# Substitutions in a nanobody designed against primosomal replication protein N

The target was primosomal replication protein N from Betaproteobacteria.

Target sequence: MTRPPPASSQQPESAALLNRVELSGVLIERKALRFTPAGVPVTECLIGHQSEQLEAGSNRRVECEVPAIALGETAHWLQAASPGTRLQLSGFLAARSRHSRQPRLHVTKIEFVEGNQDAKVLQEEG

Starting nanobody, numbered sequentially along the chain: DVQLVESGGGLVQPGGSLRLSCAASGFTSRLAMMGWFRQAPGKEREFIGGIVVIGGITYYAVSVKGRFTISRDNSKNTLYLQMNSLRPEDTAVYYCAAKLVLDPRRFYVFDYWGQGTLVTVSS

This is the structural model for those sequences.
Amino acid sequence: MTRPPPASSQQPESAALLNRVELSGVLIERKALRFTPAGVPVTECLIGHQSEQLEAGSNRRVECEVPAIALGETAHWLQAASPGTRLQLSGFLAARSRHSRQPRLHVTKIEFVEGNQDAKVLQEEG
Amino acid sequence: DVQLVESGGGLVQPGGSLRLSCAASGFTSRLAMMGWFRQAPGKEREFIGGIVVIGGITYYAVSVKGRFTISRDNSKNTLYLQMNSLRPEDTAVYYCAAKLVLDPRRFYVFDYWGQGTLVTVSS
């Protein structure tokens, strides 16, 4: 990594209207690291989700793929993860662009989750 | 709970080298990052470096960059700190730390701590 680590922690996120999403999933793919004009690193990726949810009294199997984006140090963390990595993400939803109202998950926190076997992550085996 | 046990501390002359180890055990959750801190008497605890478990991204404080190297043995769940070109100002208790969540706004906040291992750099 080419950027030096921060000398001190960042200020807490300021209080705002609620926009918080938590999602468990698998990293399906990620685009190459890119940078904003201000030099902020950006990783765009696709998160696959499967679960069962109780809805209206019945269990429902849920499958979806969620476009996600990470800026700053989080972008580097997602670049280092390989496809197939299981993770739990937190973030907020925002429109993909001025030209598309479709939302993307802006990732702000990452947690690694024990799950399916991943040959590259020995820690999942204990 | 996660248990972190440091070892390898001791007395070393200026210019010398020392390798610290930190064994992590007792997992009920997957670690996201492990790191090293140090605290000299009467001073605040200082982050000296760390490693993101997935992908191996490393970080170093300016005071130790180029002299210290952090690595991790995935098969043994052991974190290492190789300290070279040691100076008297490196004298401190060195702590291993770990956390489960990567959050840039809480980068220096760690949840699990070892008991520490003393490193003394003196003639």

All structures and binding effects described here were inferred by computation, and none was measured.

1. Isoleucine in place of Leu102, in the binder's CDR3 loop, was predicted to be severely damaging. The leucine had rested against target Trp77 and Phe112 and shared a backbone hydrogen bond with target Ile110. The variant could not be placed reliably on the target, suggesting that branching close to the backbone suited this site poorly.

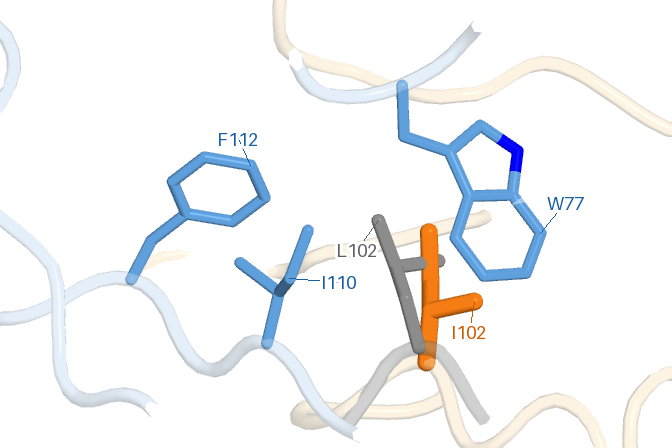
Isoleucine (orange) in place of Leu102 (gray), overlaid on the parent's pose, with target Trp77, Ile110 and Phe112 (blue). Dashes in these pictures mark polar contacts in a single prediction; the text counts only contacts that most of the models share.

2. Phenylalanine in place of Leu102 also ranked far worse than the parent sequence. No dependable binding arrangement emerged, although the side chain remained hydrophobic. The space by target Trp77 and Phe112 may have required leucine's particular shape, which a rigid ring could not reproduce.

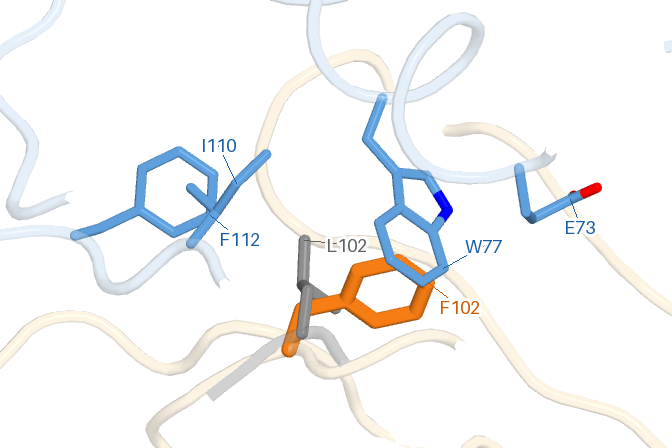
Phenylalanine in place of Leu102, overlaid on the parent's pose, with target Glu73, Trp77, Ile110 and Phe112.

3. With isoleucine in place of Leu31, in CDR1, predicted affinity was much lower. The leucine had only grazed target Phe112, yet the variant's placement became uncertain. So slight a contact did not explain the loss, though an effect on loop shape was possible.

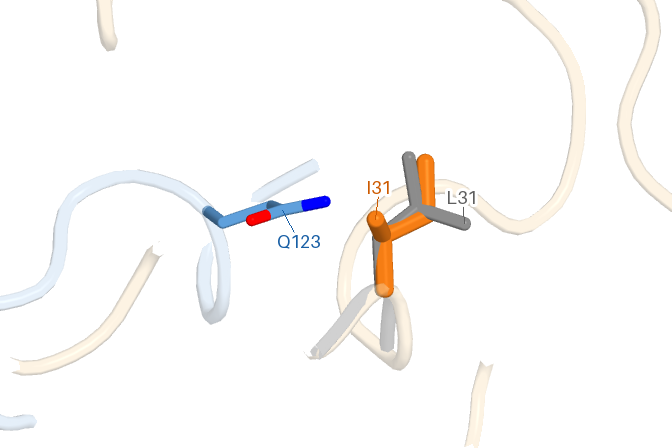
Isoleucine in place of Leu31, overlaid on the parent's pose, with target Gln123.

4. Glutamine in place of Leu102 had a strongly negative predicted effect, and no convincing complex was obtained. A polar amide was probably a poor partner for the rings of target Trp77 and Phe112. Together, the three replacements suggested that both shape and hydrophobicity mattered here.

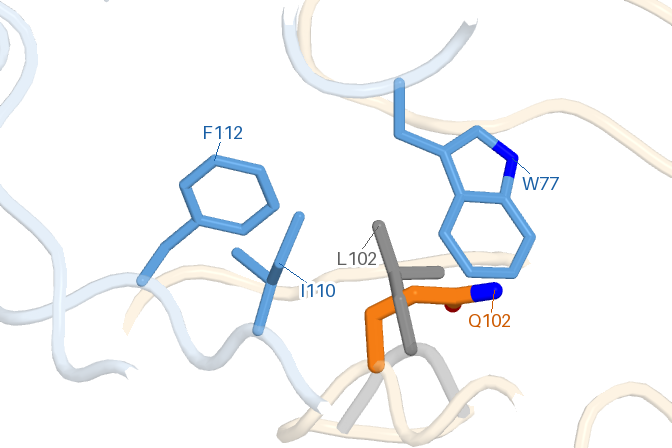
Glutamine in place of Leu102, overlaid on the parent's pose, with target Trp77, Ile110 and Phe112.

5. The variant with leucine in place of Phe27, in CDR1, ranked far worse. The phenylalanine had made no consistent contact with the target, so direct interactions could not explain why the variant lacked a reliable pose. Its ring may have supported the loop from within the nanobody.

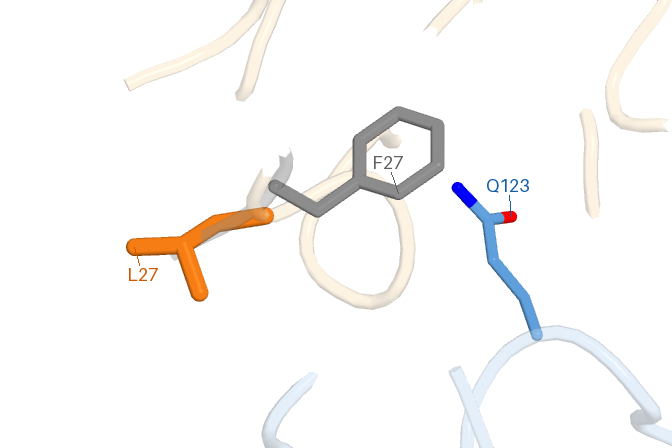
Leucine in place of Phe27, overlaid on the parent's pose, with target Gln123.

6. Phenylalanine in place of Tyr108, in CDR3, was predicted to be highly damaging. The tyrosine had lain against target Pro6 and Ser8 and hydrogen-bonded to the Pro6 backbone. Removing just its hydroxyl left the binding arrangement uncertain, which suggested that this bond helped hold the target's N-terminal segment.

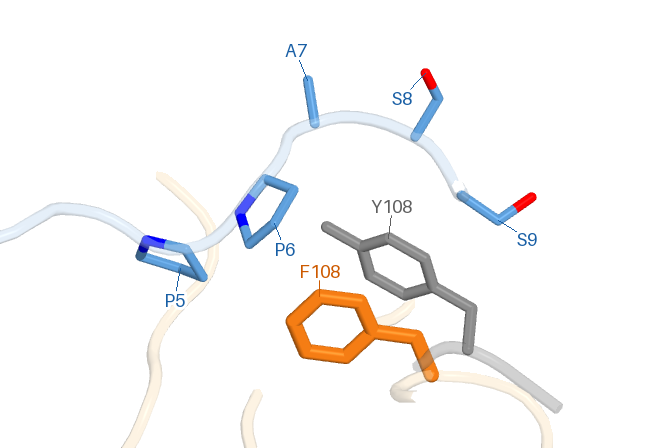
Phenylalanine in place of Tyr108, overlaid on the parent's pose, with target residues Pro5 through Ser9.

7. Predicted affinity was far lower with tryptophan in place of Val101, in CDR3. The compact valine had fitted against Lys109 and Glu111 on a target strand, whereas the variant had no trustworthy placement. The indole was plausibly too bulky, and the starting design remained the parent sequence.

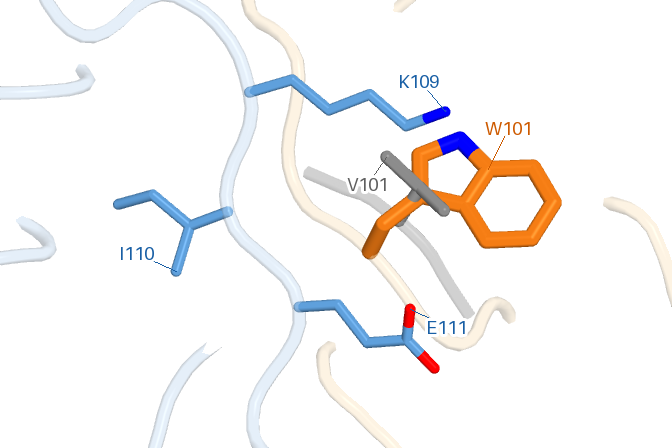
Tryptophan in place of Val101, with target Lys109, Ile110 and Glu111.

8. Alanine in place of Arg105, in CDR3, was predicted to be advantageous and was carried forward. The arginine had packed against target Glu13 and formed a salt bridge with it, while alanine merely brushed target Ser9 and Gln11. Elsewhere, binder Thr58 gained hydrogen bonds with target Met1 and Thr2, and binder Tyr59 gained contact with target Pro4. Removing the long side chain may have let the target's N-terminal segment settle along CDR2, outweighing the lost salt bridge.

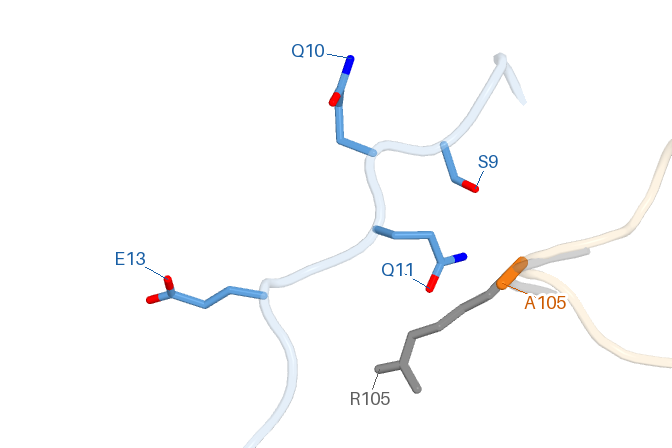
Alanine in place of Arg105, with target Ser9, Gln10, Gln11 and Glu13.

9. Arginine in place of Leu100, in CDR3, ranked better and joined Ala105 in the parent sequence. Both side chains made only glancing contact with target Ile110, Glu111 and Phe112. The contact changes were at binder Arg30, which left target Phe112 for Val113 and Glu114. The benefit may therefore have been indirect, since the substituted residue's own contacts did not explain it.

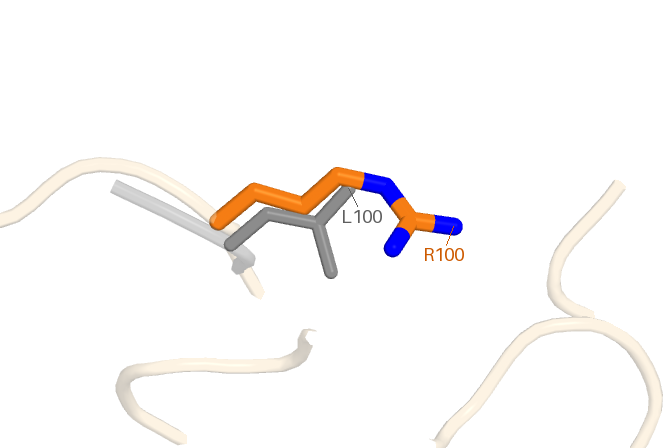
Arginine in place of Leu100, with no target residue near enough to be drawn.

10. The predicted effect of leucine in place of Tyr108 was negative, so tyrosine stayed. Leucine kept neither the hydrogen bond to target Pro6 nor the packing against Pro6 and Ser8. Binder Thr58 also lost its bond to target Thr2, and binder Tyr59 lost contact with target Pro4 and Pro5. As with phenylalanine, the result suggested that the full tyrosine side chain helped secure the target's N-terminal segment.

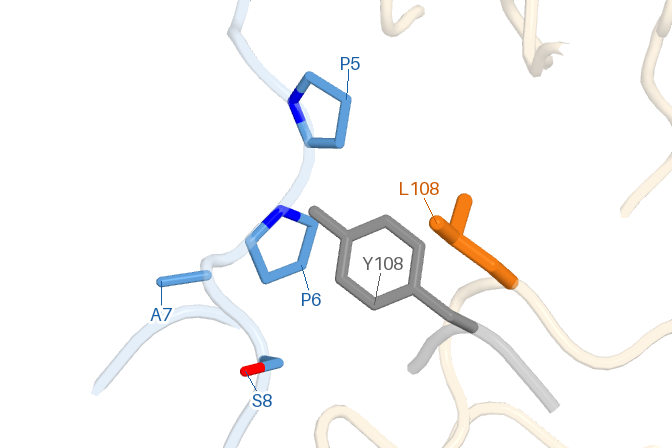
Leucine in place of Tyr108, with target Pro5, Pro6, Ala7 and Ser8.

11. Asparagine in place of Arg106, in CDR3, was predicted to be tolerated, ranking about level with the parent sequence, and was not adopted. Neither residue engaged the target steadily, so the arginine's length and charge appeared to contribute little.

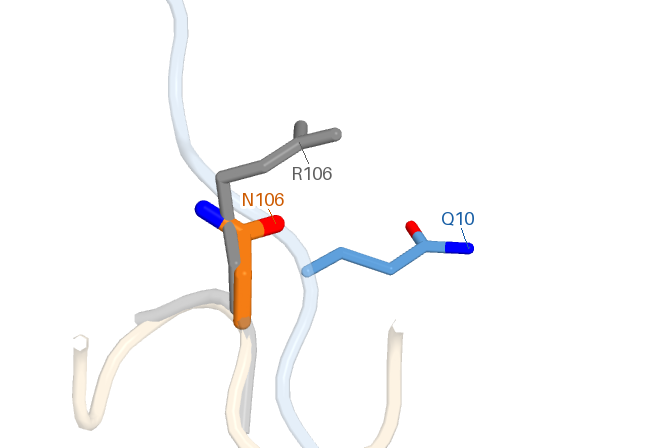
Asparagine in place of Arg106, with target Gln10.

12. Isoleucine in place of Val52, in CDR2, left predicted affinity essentially unchanged. Valine had scarcely reached target Trp77, whereas the longer isoleucine packed against it. The added contact brought no evident benefit, perhaps because other binder residues already covered that ring, and valine was retained.

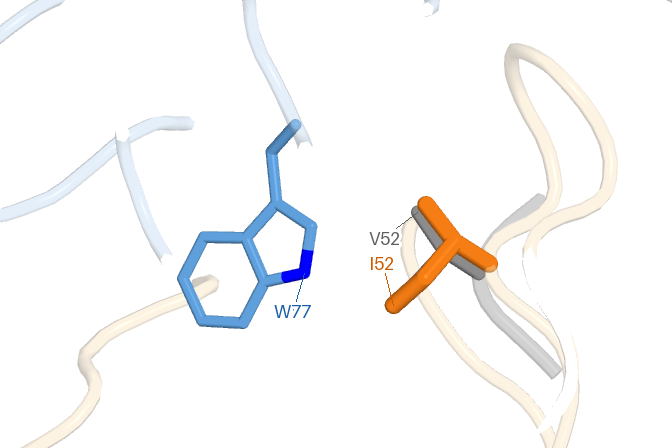
Isoleucine in place of Val52, with target Trp77.

13. With alanine in place of Pro104, in CDR3, predicted affinity was higher, and the substitution entered the parent sequence. Both residues sat against Trp77 on a target helix, so the contacts offered no clear explanation. Alanine lacks proline's backbone constraint, which may have let the loop relax while keeping a small hydrophobic group on the tryptophan.

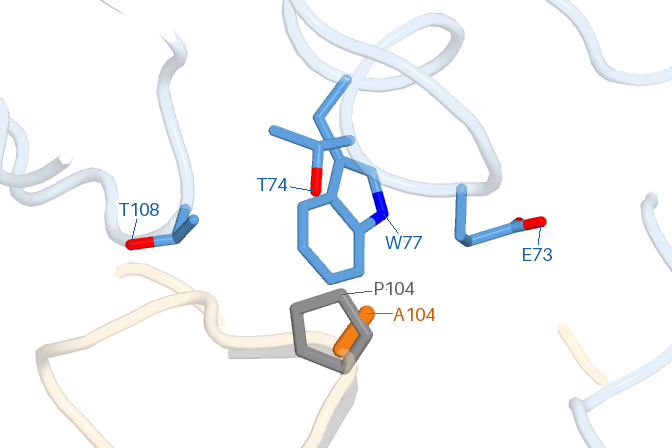
Alanine in place of Pro104, with target Glu73, Thr74, Trp77 and Thr108.

14. Arginine in place of Val101 ranked far worse and was discarded. Valine's packing against target Lys109 and Glu111 disappeared, arginine found no lasting partner, and the binder shifted on the target. Binder Phe47 lost contact with target Pro5, as did binder Ile57 with target Arg3 and Trp77. Taken with the tryptophan result, this suggested that large side chains did not fit here, whether aromatic or charged.

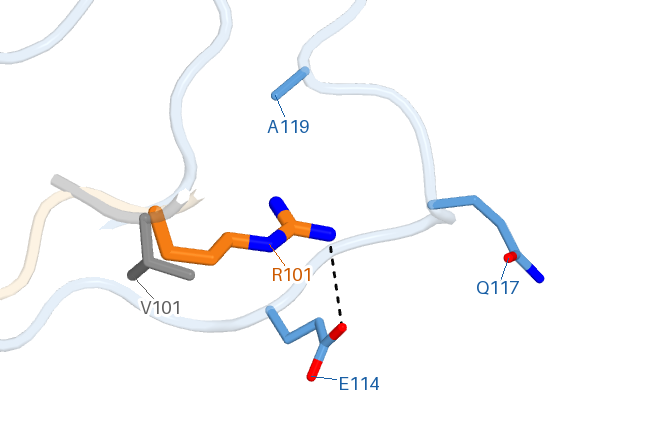
Arginine in place of Val101, with the parent overlaid on the new pose and target Glu114, Gln117 and Ala119 drawn.

15. Leucine in place of Thr58, in CDR2, had a roughly neutral predicted effect and was not kept. Threonine's side-chain hydrogen bonds to target Met1 and Thr2 gave way to packing against Thr2. The backbone hydrogen bonds with target Met1 and Arg3 persisted and were probably the more important feature.

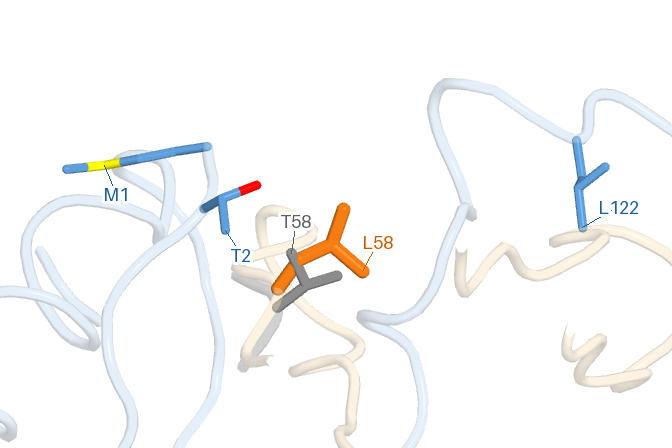
Leucine in place of Thr58, with target Met1, Thr2 and Leu122.

16. Aspartate in place of Gly55, in CDR2, was predicted to be damaging, and glycine stayed. Glycine had lightly touched target Ala80 and Ala119, while aspartate skimmed target Trp77 and Ala80 in a shifted pose. Binder Ile54 gained packing with target Ala80, and binder Arg100 with target Glu111. However, binder Ala32, Phe47 and Ile57 lost their respective contacts with target Phe112, Pro5 and His76. A charge near this hydrophobic patch, or the loss of glycine's backbone freedom, may have been responsible.

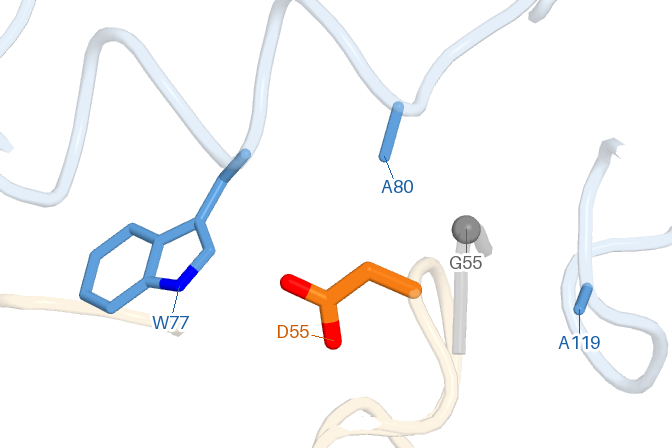
Aspartate in place of Gly55, with target Trp77, Ala80 and Ala119.

17. Alanine in place of Thr58 ranked about the same as the parent sequence, which was retained. The side-chain hydrogen bonds again vanished while the backbone pairing with target Met1 and Arg3 survived. Tolerance of both alanine and leucine supported the inference that this position worked mainly through its backbone.

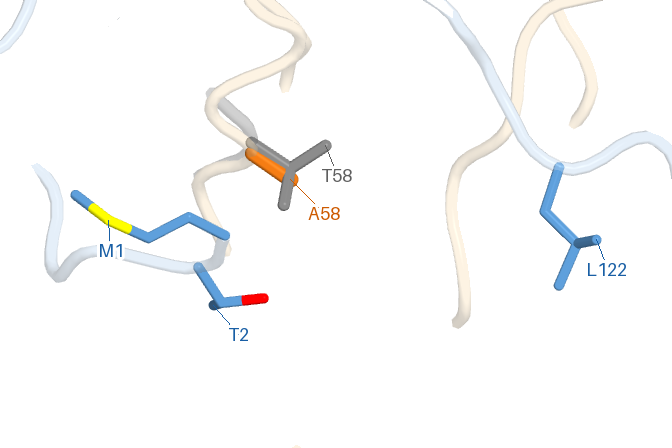
Alanine in place of Thr58, with target Met1, Thr2 and Leu122.

18. Histidine in place of Arg106 made no appreciable difference to predicted affinity and was not carried forward. Each residue had only marginal contact with target Gln10. Like the asparagine variant, this pointed to a permissive position at the edge of the interface.

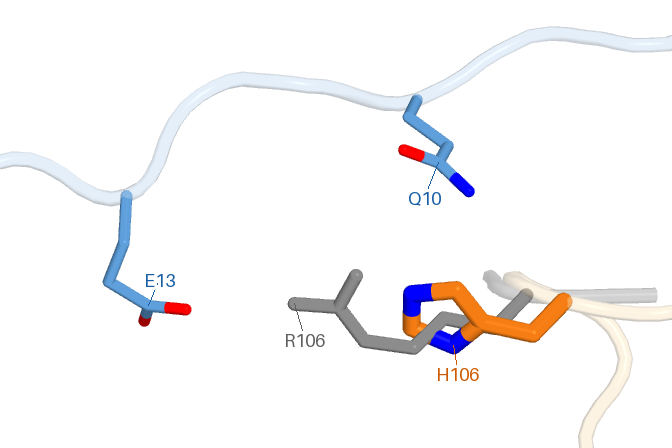
Histidine in place of Arg106, with target Gln10 and Glu13.

The best design overall was variant 13, with arginine in place of Leu100, alanine in place of Pro104 and alanine in place of Arg105. It ranked far better than the starting nanobody, and its interface was predicted with confidence.

Final sequence: DVQLVESGGGLVQPGGSLRLSCAASGFTSRLAMMGWFRQAPGKEREFIGGIVVIGGITYYAVSVKGRFTISRDNSKNTLYLQMNSLRPEDTAVYYCAAKRVLDAARFYVFDYWGQGTLVTVSS

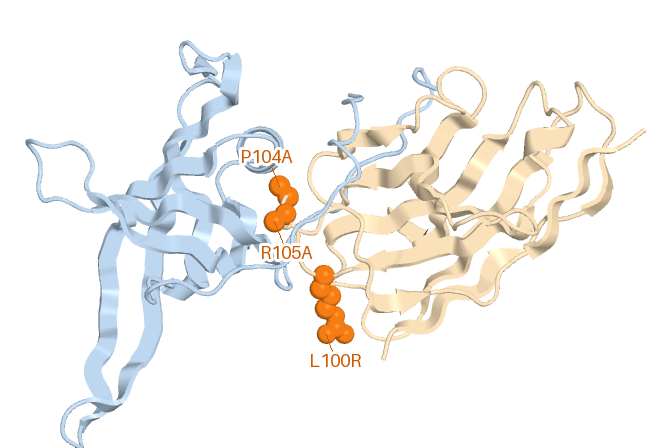
The final complex, with the target in pale blue, the binder in pale orange and the substituted side chains as orange spheres.

The predictions favored a binder that covered target Trp77 and Phe112 with well-fitted hydrophobic groups. Binder Leu102 reached both rings and bonded to the backbone of target Ile110, and none of its tested replacements was tolerated. Beside it, a compact valine at binder position 101 suited target Lys109 and Glu111. Binder Ile57, Ala104 and Phe107 also met target Trp77, while binder Ala32 and Ile54 met target Phe112. Binder Tyr59 added hydrogen bonds to target Glu73 and Trp77. Of these surrounding positions, only 104 was varied, and alanine was preferred to proline.

Along the target's N-terminal segment, the predictions favored tyrosine with its hydroxyl at binder position 108 and backbone pairing at position 58, where the side chain mattered little. They also preferred alanine to arginine at binder position 105, despite the lost salt bridge, and arginine to leucine at 100. Positions 52 and 106 accepted the tested substitutions without gain. The changes to avoid, on these predictions, were large side chains at 101, aspartate at 55, and replacement of Leu102 or Tyr108. The same caution applied to binder Phe27 and Leu31, where conservative substitutions were predicted to be very damaging despite little or no contact with the target.